# Side-chain substitutions in a minibinder against a YraN family protein

The binder covers a surface of a bacterial YraN family protein formed by a helix rich in arginine and tryptophan and by a hydrophobic stretch near the C terminus. It is a 72-residue minibinder that meets this surface with two helices. All structures and binding effects described here, however plausible, are computed rather than measured.

Target sequence: MARRESRKSPPSGRFRRSGGIFLSPSGSGRWAERWVRCILRLRGWRILGSNVRTPFCEIDLLAVEGKTLVLVEVKFRRQRPQSRPLSHRQADRLRRGALWLNARRSGHDGVRIDLVEVYPGGGWPIWRIEHLRAAVVDGPELF

Starting binder sequence: DDEKKRLKAVINELVELLKDLRKEKENSDDPEAIEEIIRFVRKILERVLKRSFDKGWISPEELERIKRVIEA

Computed backbone of the complex, before any changes:
């Protein structure tokens, strides 16, 4: 599980003029979430659902890692992110959604909210994933 | 078996991803960049497919169908 927050000054090539997969709006969100689902499953996570609705928000991916229920927010970026904050409003809605789900589901010992950012890399691997575990830490059942 | 279900789901997702990438490549201004992505996805799919077949989790018929997708 990789956690990456910092990045050196970007070299030339921050702006890509390619008409390839990175600039295809209709396709990029769909395969990015598909890719994240694959990667999480290969890490041993169980995917419970995609686009899971709660009264407070729609959860991009709902999963279980070990005994922890994990709400995963997936963001597709055109380039390596320099900061990973969720807005306060988005974080608050996710926290409320997590509490709501935790109250209605059994078989796990806690709930966590993660942020997964997917962006094109400049080599191997072609797509980079930066996974910020516990991106919202103020939830009462997070441990 | 949780691993069986997870790997079957991964296979299905990667097969669909390959189909999508090949379509994208046909209309792309940079098909070589997309081809590099295709090669990477193929490597992952081949590894998962081999493990699943060796474990008896997919049939020989499924293996051949997916091999045709890989080779297209």
């Amino acid at each position: 599980m990789a956690r990456r927050e910092s990045r050196k000054s970007p070299p030339s090539g921050r702006f890509r003029r390619s008409g390839g997969i990175f600039l295809s709006p209709s396709g990029s969100g769909r395969w990015a979430e598909r890719w994240v689902r694959c990667i999480l499953r290969l890490r041993g996570w169980r995917i419970l659902g995609s686009n899971v609705r709660t009264p407070f928000c729609e959860i991009d991916l709902l999963a279980v890692e070990g005994k922890t229920l994990v709400l995963v927010e997936v963001k597709f970026r055109r380039q390596r992110p320099q900061s990973r904050p969720l807005s306060h409003r988005q974080a608050d809605r996710l926290r409320r959604g997590a509490l709501w789900l935790n109250a209605r589901r059994s078989g796990h010992d806690g709930v966590r909210i993660d942020l997964v950012e997917v962006y094109p890399g400049g080599g191997w691997p072609i797509w980079r994933i930066e996974h910020l575990r516990a991106a919202v830490v103020d939830g009462p059942e997070l441990f | 078996d949780d691993e069986k279900k997870r790997l079957k789901a991964v296979i299905n997702e990667l097969v669909e991803l390959l189909k999508d990438l090949r379509k994208e490549k046909e209309n792309s201004d940079d098909p070589e960049a997309i081809e590099e992505i295709i090669r990477f996805v193929r490597k992952i799919l081949e590894r998962v497919l081999k493990r699943s077949f060796d474990k008896g989790w997919i049939s020989p018929e499924e293996l051949e169908r997916i091999k045709r997708v890989i080779e297209a």

Initially, binder helix 1 runs along the target helix from Trp31 to Leu42, while helix 2 meets the target's Trp35 and Trp124 to Trp127. Every substitution is in the binder, and each mutant is made from and compared with the baseline, the best design up to that point.

## The two binder helices

Versus the baseline, the I11T/E13D/I37F mutant is predicted to be the stronger binder. On helix 1, Asp13 keeps glutamate's salt bridges to target Arg34, Arg37 and Arg41, and position 11 makes no steady contact before or after. On helix 2, Ile37 lay against target Ile126 and Trp127, whereas Phe37 meets Trp31 and Trp35. The pose shifts, and binder Asp20 loses its salt bridge to target Arg30. Aromatic packing may explain the gain, although no substitution is isolated. All three are carried forward.

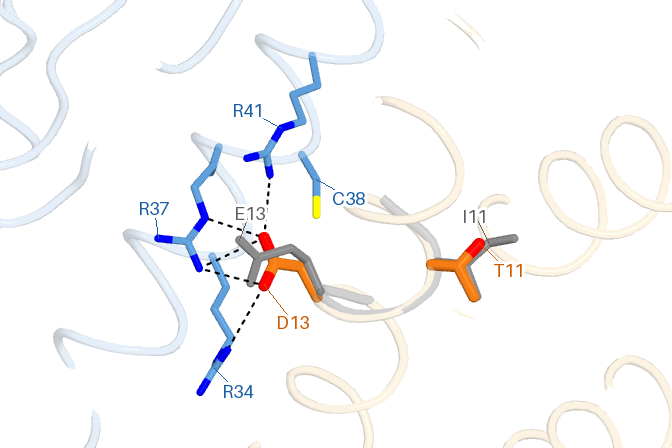
E13D and I11T near target Arg34, Arg37, Cys38 and Arg41, with the old binder laid onto the new pose; in close-ups, old side chains are gray, new ones orange and target residues blue. In every panel, a dashed line is a polar contact in that particular model; the text follows the consensus of the predictions, so the two can differ.

For D2E/F40Y, the predicted binding outlook is neutral. Binder Asp2 only grazes target Arg46, and Glu2 has no steady partner. In a shifted pose, Tyr40 on helix 2 keeps phenylalanine's contact with target Trp35 but not with Trp124. The baseline stands.

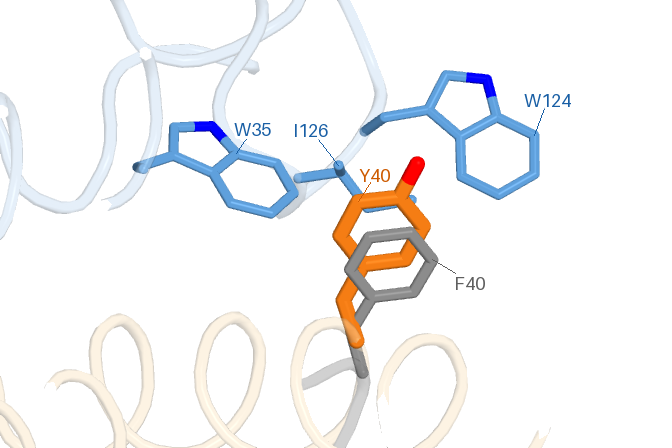
F40Y with target Trp35, Trp124 and Ile126.

Where A9R, D29N and D30L are made, modelled affinity slips. Binder Ala9 rests against target Arg41, so arginine here brings like charges together, a plausible cause of the decline. Binder Arg6 also loses its hydrogen bond to the Arg41 backbone. Neither new loop residue, Asn29 or Leu30, contacts the target steadily.

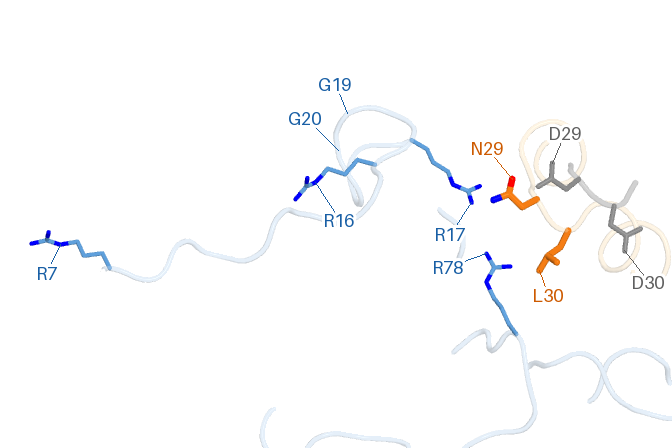
D29N and D30L with target Arg7, Arg16, Arg17, Gly19, Gly20 and Arg78.

With A9G, D13L and L17M included, the binder is expected to fall far short of the baseline. No reliable pose emerges. Leucine cannot replace the salt bridges of binder Asp13, glycine tends to destabilize helices, and methionine is more flexible than Leu17, which sat against target Trp31 and Trp35. Any of these could contribute.

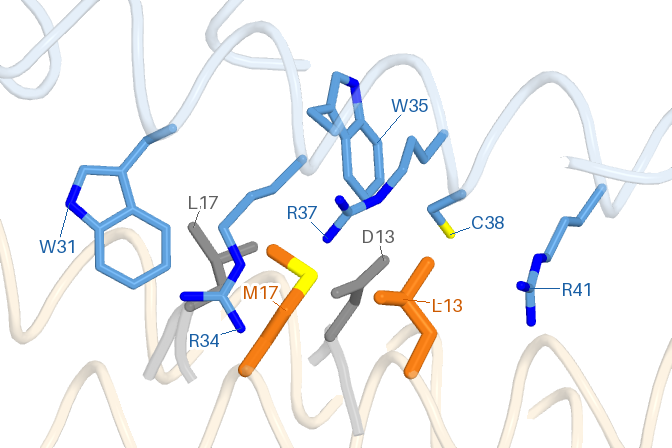
D13L and L17M with target Trp31, Arg34, Trp35, Arg37, Cys38 and Arg41.

Against the baseline, the V10L/F40Y mutant is probably the stronger binder in the model. Binder Val10 touched target Arg41 and Leu42, and the longer leucine also reaches Cys38. Tyr40 keeps target Trp35 and exchanges Trp124 for Ile126. As the pose shifts, binder Glu36 gains target Pro125 and Asp13 leaves Cys38. Since F40Y was neutral alongside D2E, fuller packing by Leu10 is the likelier explanation. Both substitutions join the baseline.

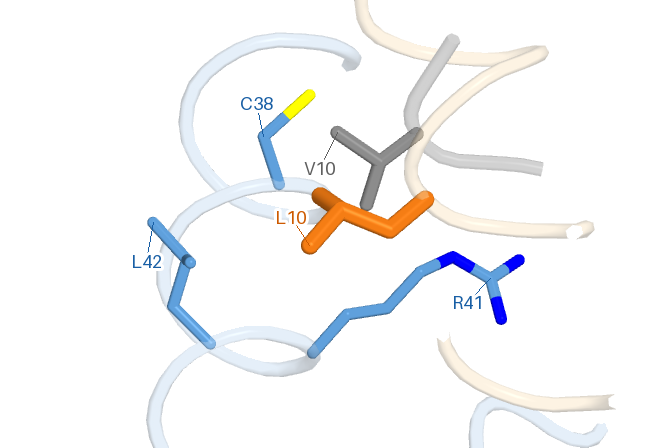
V10L with target Cys38, Arg41 and Leu42.

## Helix 1 along the target helix

The computed outlook for R6K/L17Q/A33L is strongly negative. The complex has no dependable pose. Glutamine puts a polar amide where binder Leu17 lay against target Trp31, Arg34 and Trp35. Lysine replaces the Arg6 that hydrogen-bonded to the target's Arg41 backbone, and leucine adds bulk where Ala33 fitted against target Ile21 and Trp124. These effects cannot be separated.

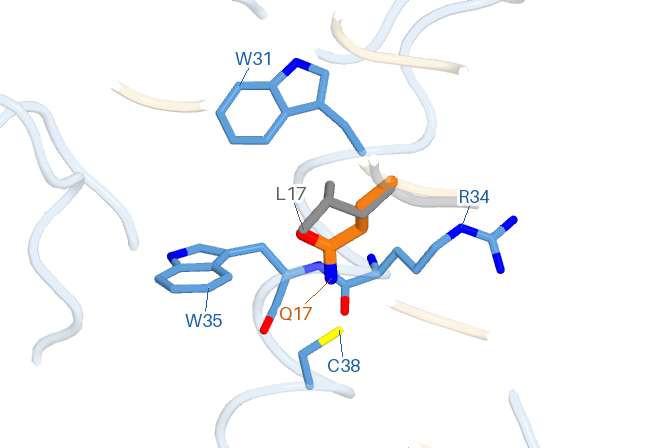
L17Q with target Trp31, Arg34, Trp35 and Cys38, the mutant laid onto the earlier design's pose.

When A9Y, L10I and L17W are made, predicted affinity drops sharply. Again the binder cannot be placed with confidence. Tryptophan may be too large for the site of Leu17 beside the target tryptophans, and β-branched isoleucine may fit Cys38 and Leu42 less well than Leu10. Tyrosine also adds bulk next to target Arg41.

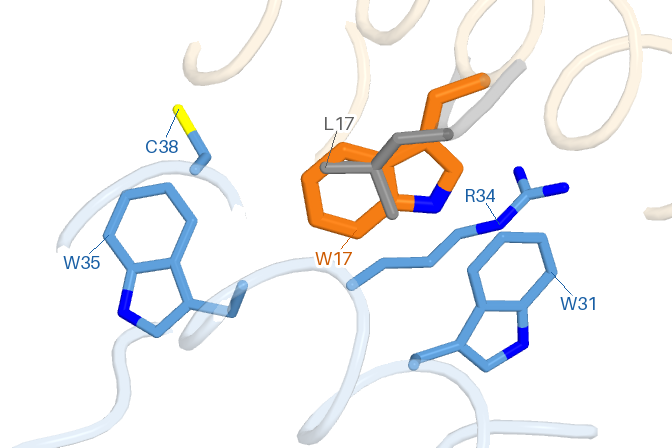
L17W with target Trp31, Arg34, Trp35 and Cys38.

As long as it carries L10E, L14M and D29T, the binder is expected to underperform the baseline. Glu10 keeps leucine's neighbours and adds a salt bridge to target Arg41, which may not repay the cost of placing charge against Cys38 and Leu42. Met14 touches target Cys38 as leucine did, and loop position 29 remains marginal. Binder Arg6 loses its backbone hydrogen bond and its contact with target Gly44.

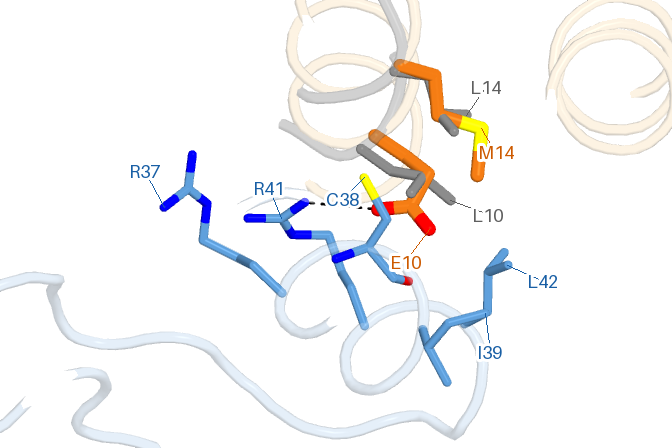
L10E and L14M with target Arg37, Cys38, Ile39, Arg41 and Leu42.

Relative to the baseline, the A9Y/L10M/K23L mutant is modelled as a much weaker binder. Met10 retains target Arg41 and Leu42 but loses Cys38, Tyr9 lies on Arg41 as alanine did, and Leu23 gives up lysine's faint contact with target Ser28. Binder Arg6 leaves target Gly44, and Glu36 moves from Pro125 to Trp124. Poorer packing at position 10 may contribute, but these modest changes do not readily explain so large a decline.

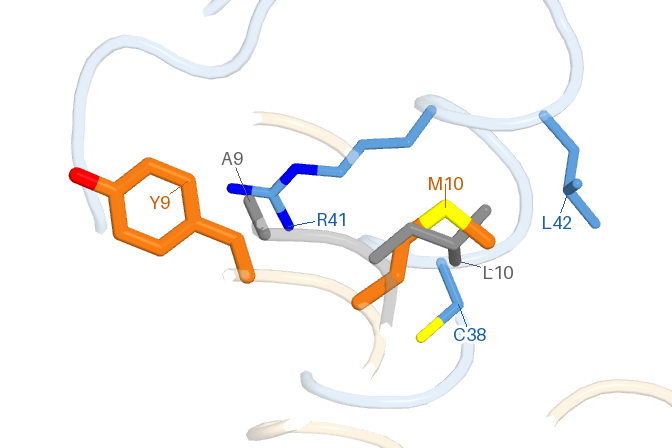
L10M and A9Y with target Cys38, Arg41 and Leu42.

## The acidic face of helix 1 and its neighbours

For D1N/K23E, the binding outlook is computed to be neutral. Binder position 1 has no steady contact either way. Glu23, replacing a lysine that brushed target Ser28, forms a salt bridge with target Arg30, as does binder Asp20. Exposed ion pairs at an interface edge often add little, which may be the case here. Neither substitution is kept.

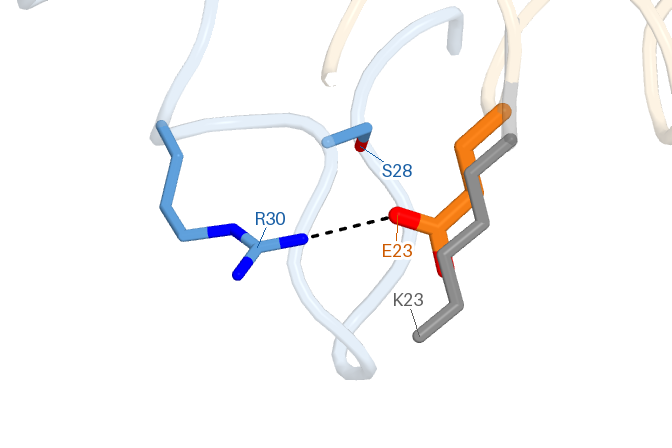
K23E with target Ser28 and Arg30.

Where E16D and V41Y are made, predicted affinity climbs. Binder Glu16 only rested against target Arg34, whereas the shorter Asp16 also forms a salt bridge. On helix 2, Val41 scarcely reached target Trp35, but Tyr41 packs against it and forms a hydrogen bond. Binder Ala33, Ile34 and Glu36 gain target Ile126, Trp127 and Trp124, respectively, while Glu36 leaves Pro125 and Arg6 loses its steady contacts. Either substitution could drive the gain, and both are carried forward.

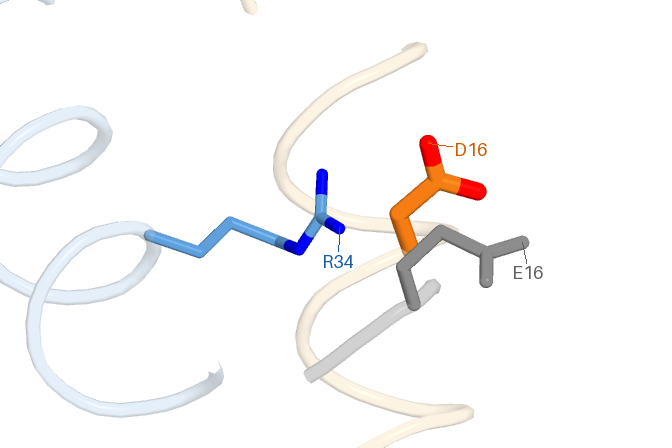
E16D with target Arg34.

With A9L and D13Q present, the binder is predicted to lag far behind the baseline. Its pose is left unresolved. Glutamine is polar but uncharged, so it cannot supply the salt bridges from binder Asp13 to target Arg34, Arg37 and Arg41. That loss is a plausible cause, although leucine also enlarges position 9 beside Arg41.

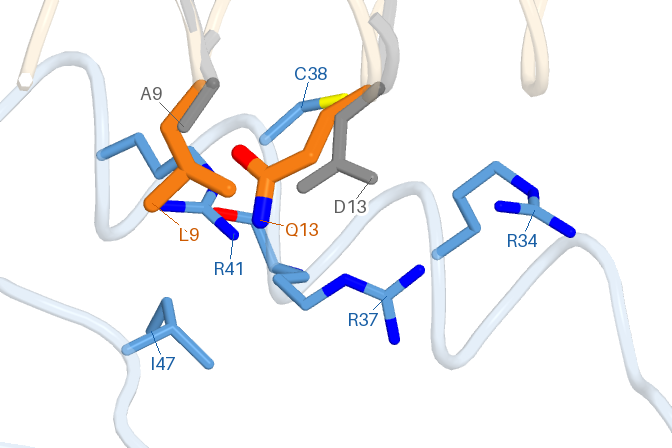
D13Q and A9L with target Arg34, Arg37, Cys38, Arg41 and Ile47, the mutant laid onto the earlier design's pose.

Versus the baseline, the A9Y/D29N mutant is predicted to bind about equally well. Tyr9 takes over alanine's contact with target Arg41, and Asn29 loses only a glancing contact with target Gly20. Position 9 thus appears to tolerate bulk, at least in this background, which shifts suspicion to the accompanying substitutions in earlier A9Y mutants. The baseline is unchanged.

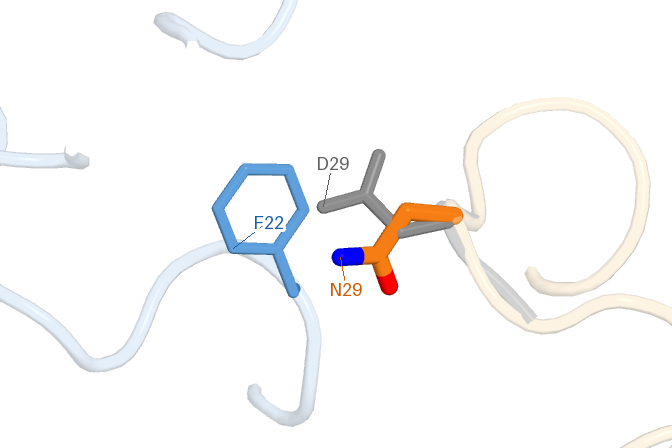
D29N with target Phe22, the old binder laid onto the new pose.

The modelled outlook for R6L/D13K is markedly negative. No credible pose is obtained. Lysine puts a positive charge where binder Asp13 paired with target Arg34, Arg37 and Arg41, presumably turning attraction into repulsion. Binder Arg6 has no steady contact in this baseline, but an effect of R6L cannot be excluded.

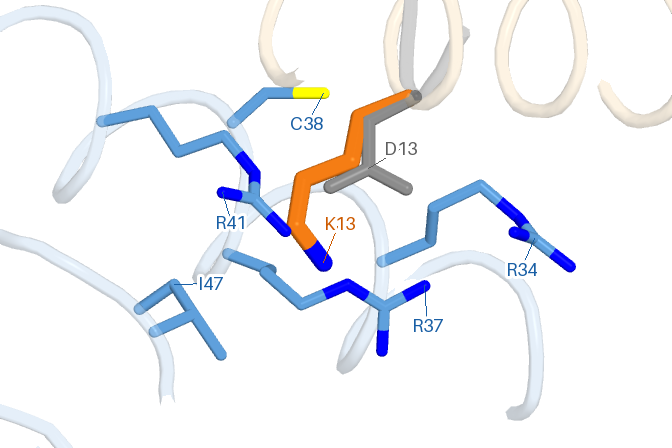
D13K with target Arg34, Arg37, Cys38, Arg41 and Ile47, the mutant laid onto the earlier design's pose.

## The periphery and the hydrophobic centre

Where D29A and E36D are made, computed affinity is preserved. Alanine removes the binder loop's faint contact with target Gly20, and Asp36 on helix 2 lies against target Trp124 as glutamate did. Little changes at the interface, and neither substitution is adopted.

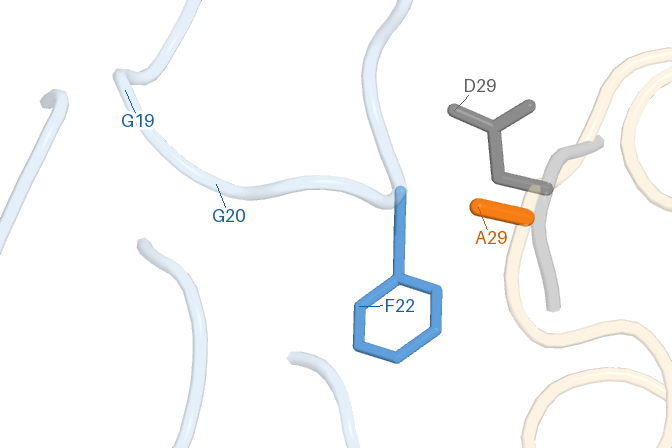
D29A with target Gly19, Gly20 and Phe22.

With L10D and I44V included, the binder is expected to do far worse than the baseline. The model finds no convincing placement. Binder Leu10 and Ile44, from opposite helices, both touched target Leu42. A short, charged aspartate and a smaller valine probably weaken that hydrophobic contact from both sides.

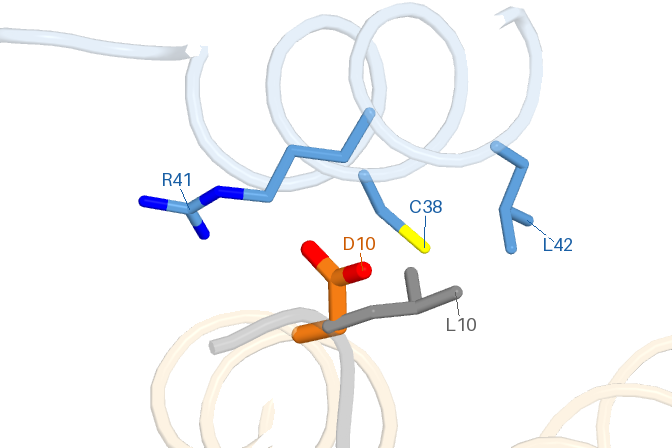
L10D with target Cys38, Arg41 and Leu42.

Compared with the baseline, the R6K/E24Q mutant is predicted to be a far weaker binder. It has no reliable pose, which the contacts do not explain: binder Arg6 has no steady partner, and Glu24 only brushes target Trp31 and Trp127. Both substitutions are conservative, although E24Q removes a negative charge from a binder facing a basic surface.

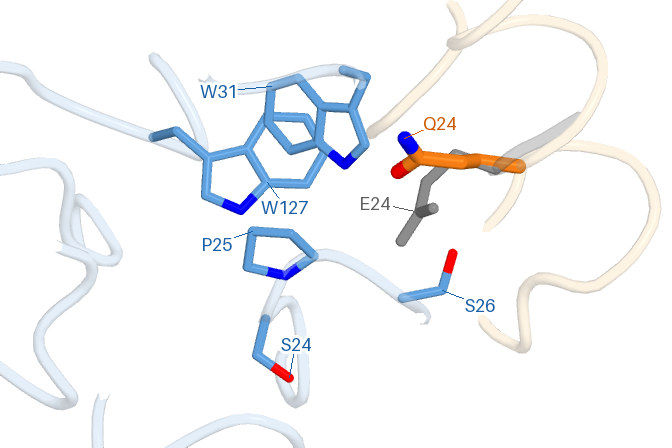
E24Q with target Ser24, Pro25, Ser26, Trp31 and Trp127, the mutant laid onto the earlier design's pose.

For D16N/L17T, the predicted outlook is negative. Asn16 loses the salt bridge to target Arg34. Thr17 hydrogen-bonds to Arg34 but gives up leucine's packing against Trp31, Arg34, Trp35 and Cys38. In the shifted pose, binder Tyr40 and Ile44 gain target Trp35 and Arg6 regains Gly44, while binder Leu14, Asp20 and Ala33 lose packing. The new contacts apparently do not compensate for the lost charge and hydrophobic surface.

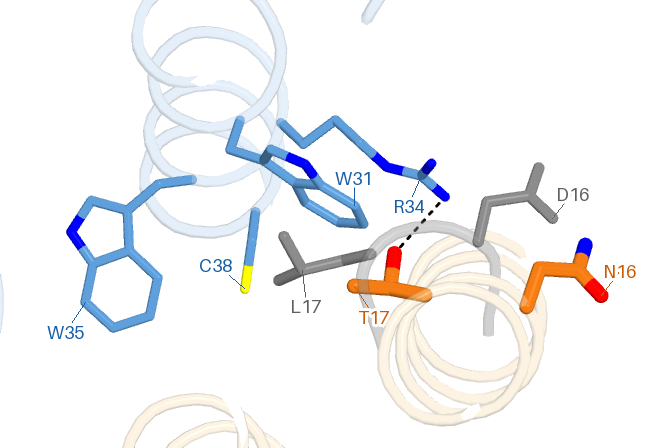
L17T and D16N with target Trp31, Arg34, Trp35 and Cys38.

## The assembled interface

The best design is the baseline established by E16D/V41Y, which also carries V10L, I11T, E13D, I37F and F40Y. It has a confidently modelled interface and is predicted to bind far better than the starting design.

Final binder sequence: DDEKKRLKALTNDLVDLLKDLRKEKENSDDPEAIEEFIRYYRKILERVLKRSFDKGWISPEELERIKRVIEA

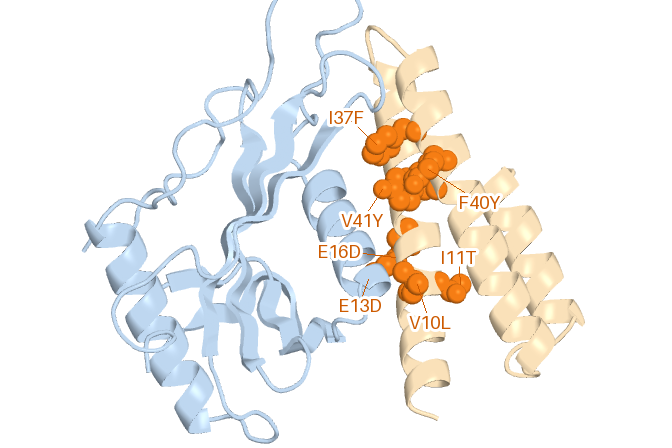
The final complex, with the target pale blue, the binder pale orange and side chains that differ from the start as orange spheres.

The predictions favor a helix 1 that combines acidic and aliphatic side chains. Binder Asp13 pairs with target Arg34, Arg37 and Arg41, and Asp16 and Asp20 also engage Arg34. Leucines at binder positions 10, 14, 17 and 21 cover target Leu42, Cys38 and the nearby tryptophans. On helix 2, the predictions favor aromatic residues: Phe37 against target Trp35 and Pro125 to Trp127, Tyr40 against Trp124, and Tyr41 hydrogen-bonded to Trp35. Binder Ile44 completes the packing on target Leu42.

Although no substitution was tested alone, the predictions argue against removing the negative charge at position 13, placing a positive charge at position 9, or replacing Leu10 or Leu17, even with other hydrophobic residues. Binder Arg6 merits caution, since every mutant that replaced it fared far worse in the model. The N terminus and loop position 29 appear tolerant, and extra salt bridges to target Arg30 offer no clear predicted benefit.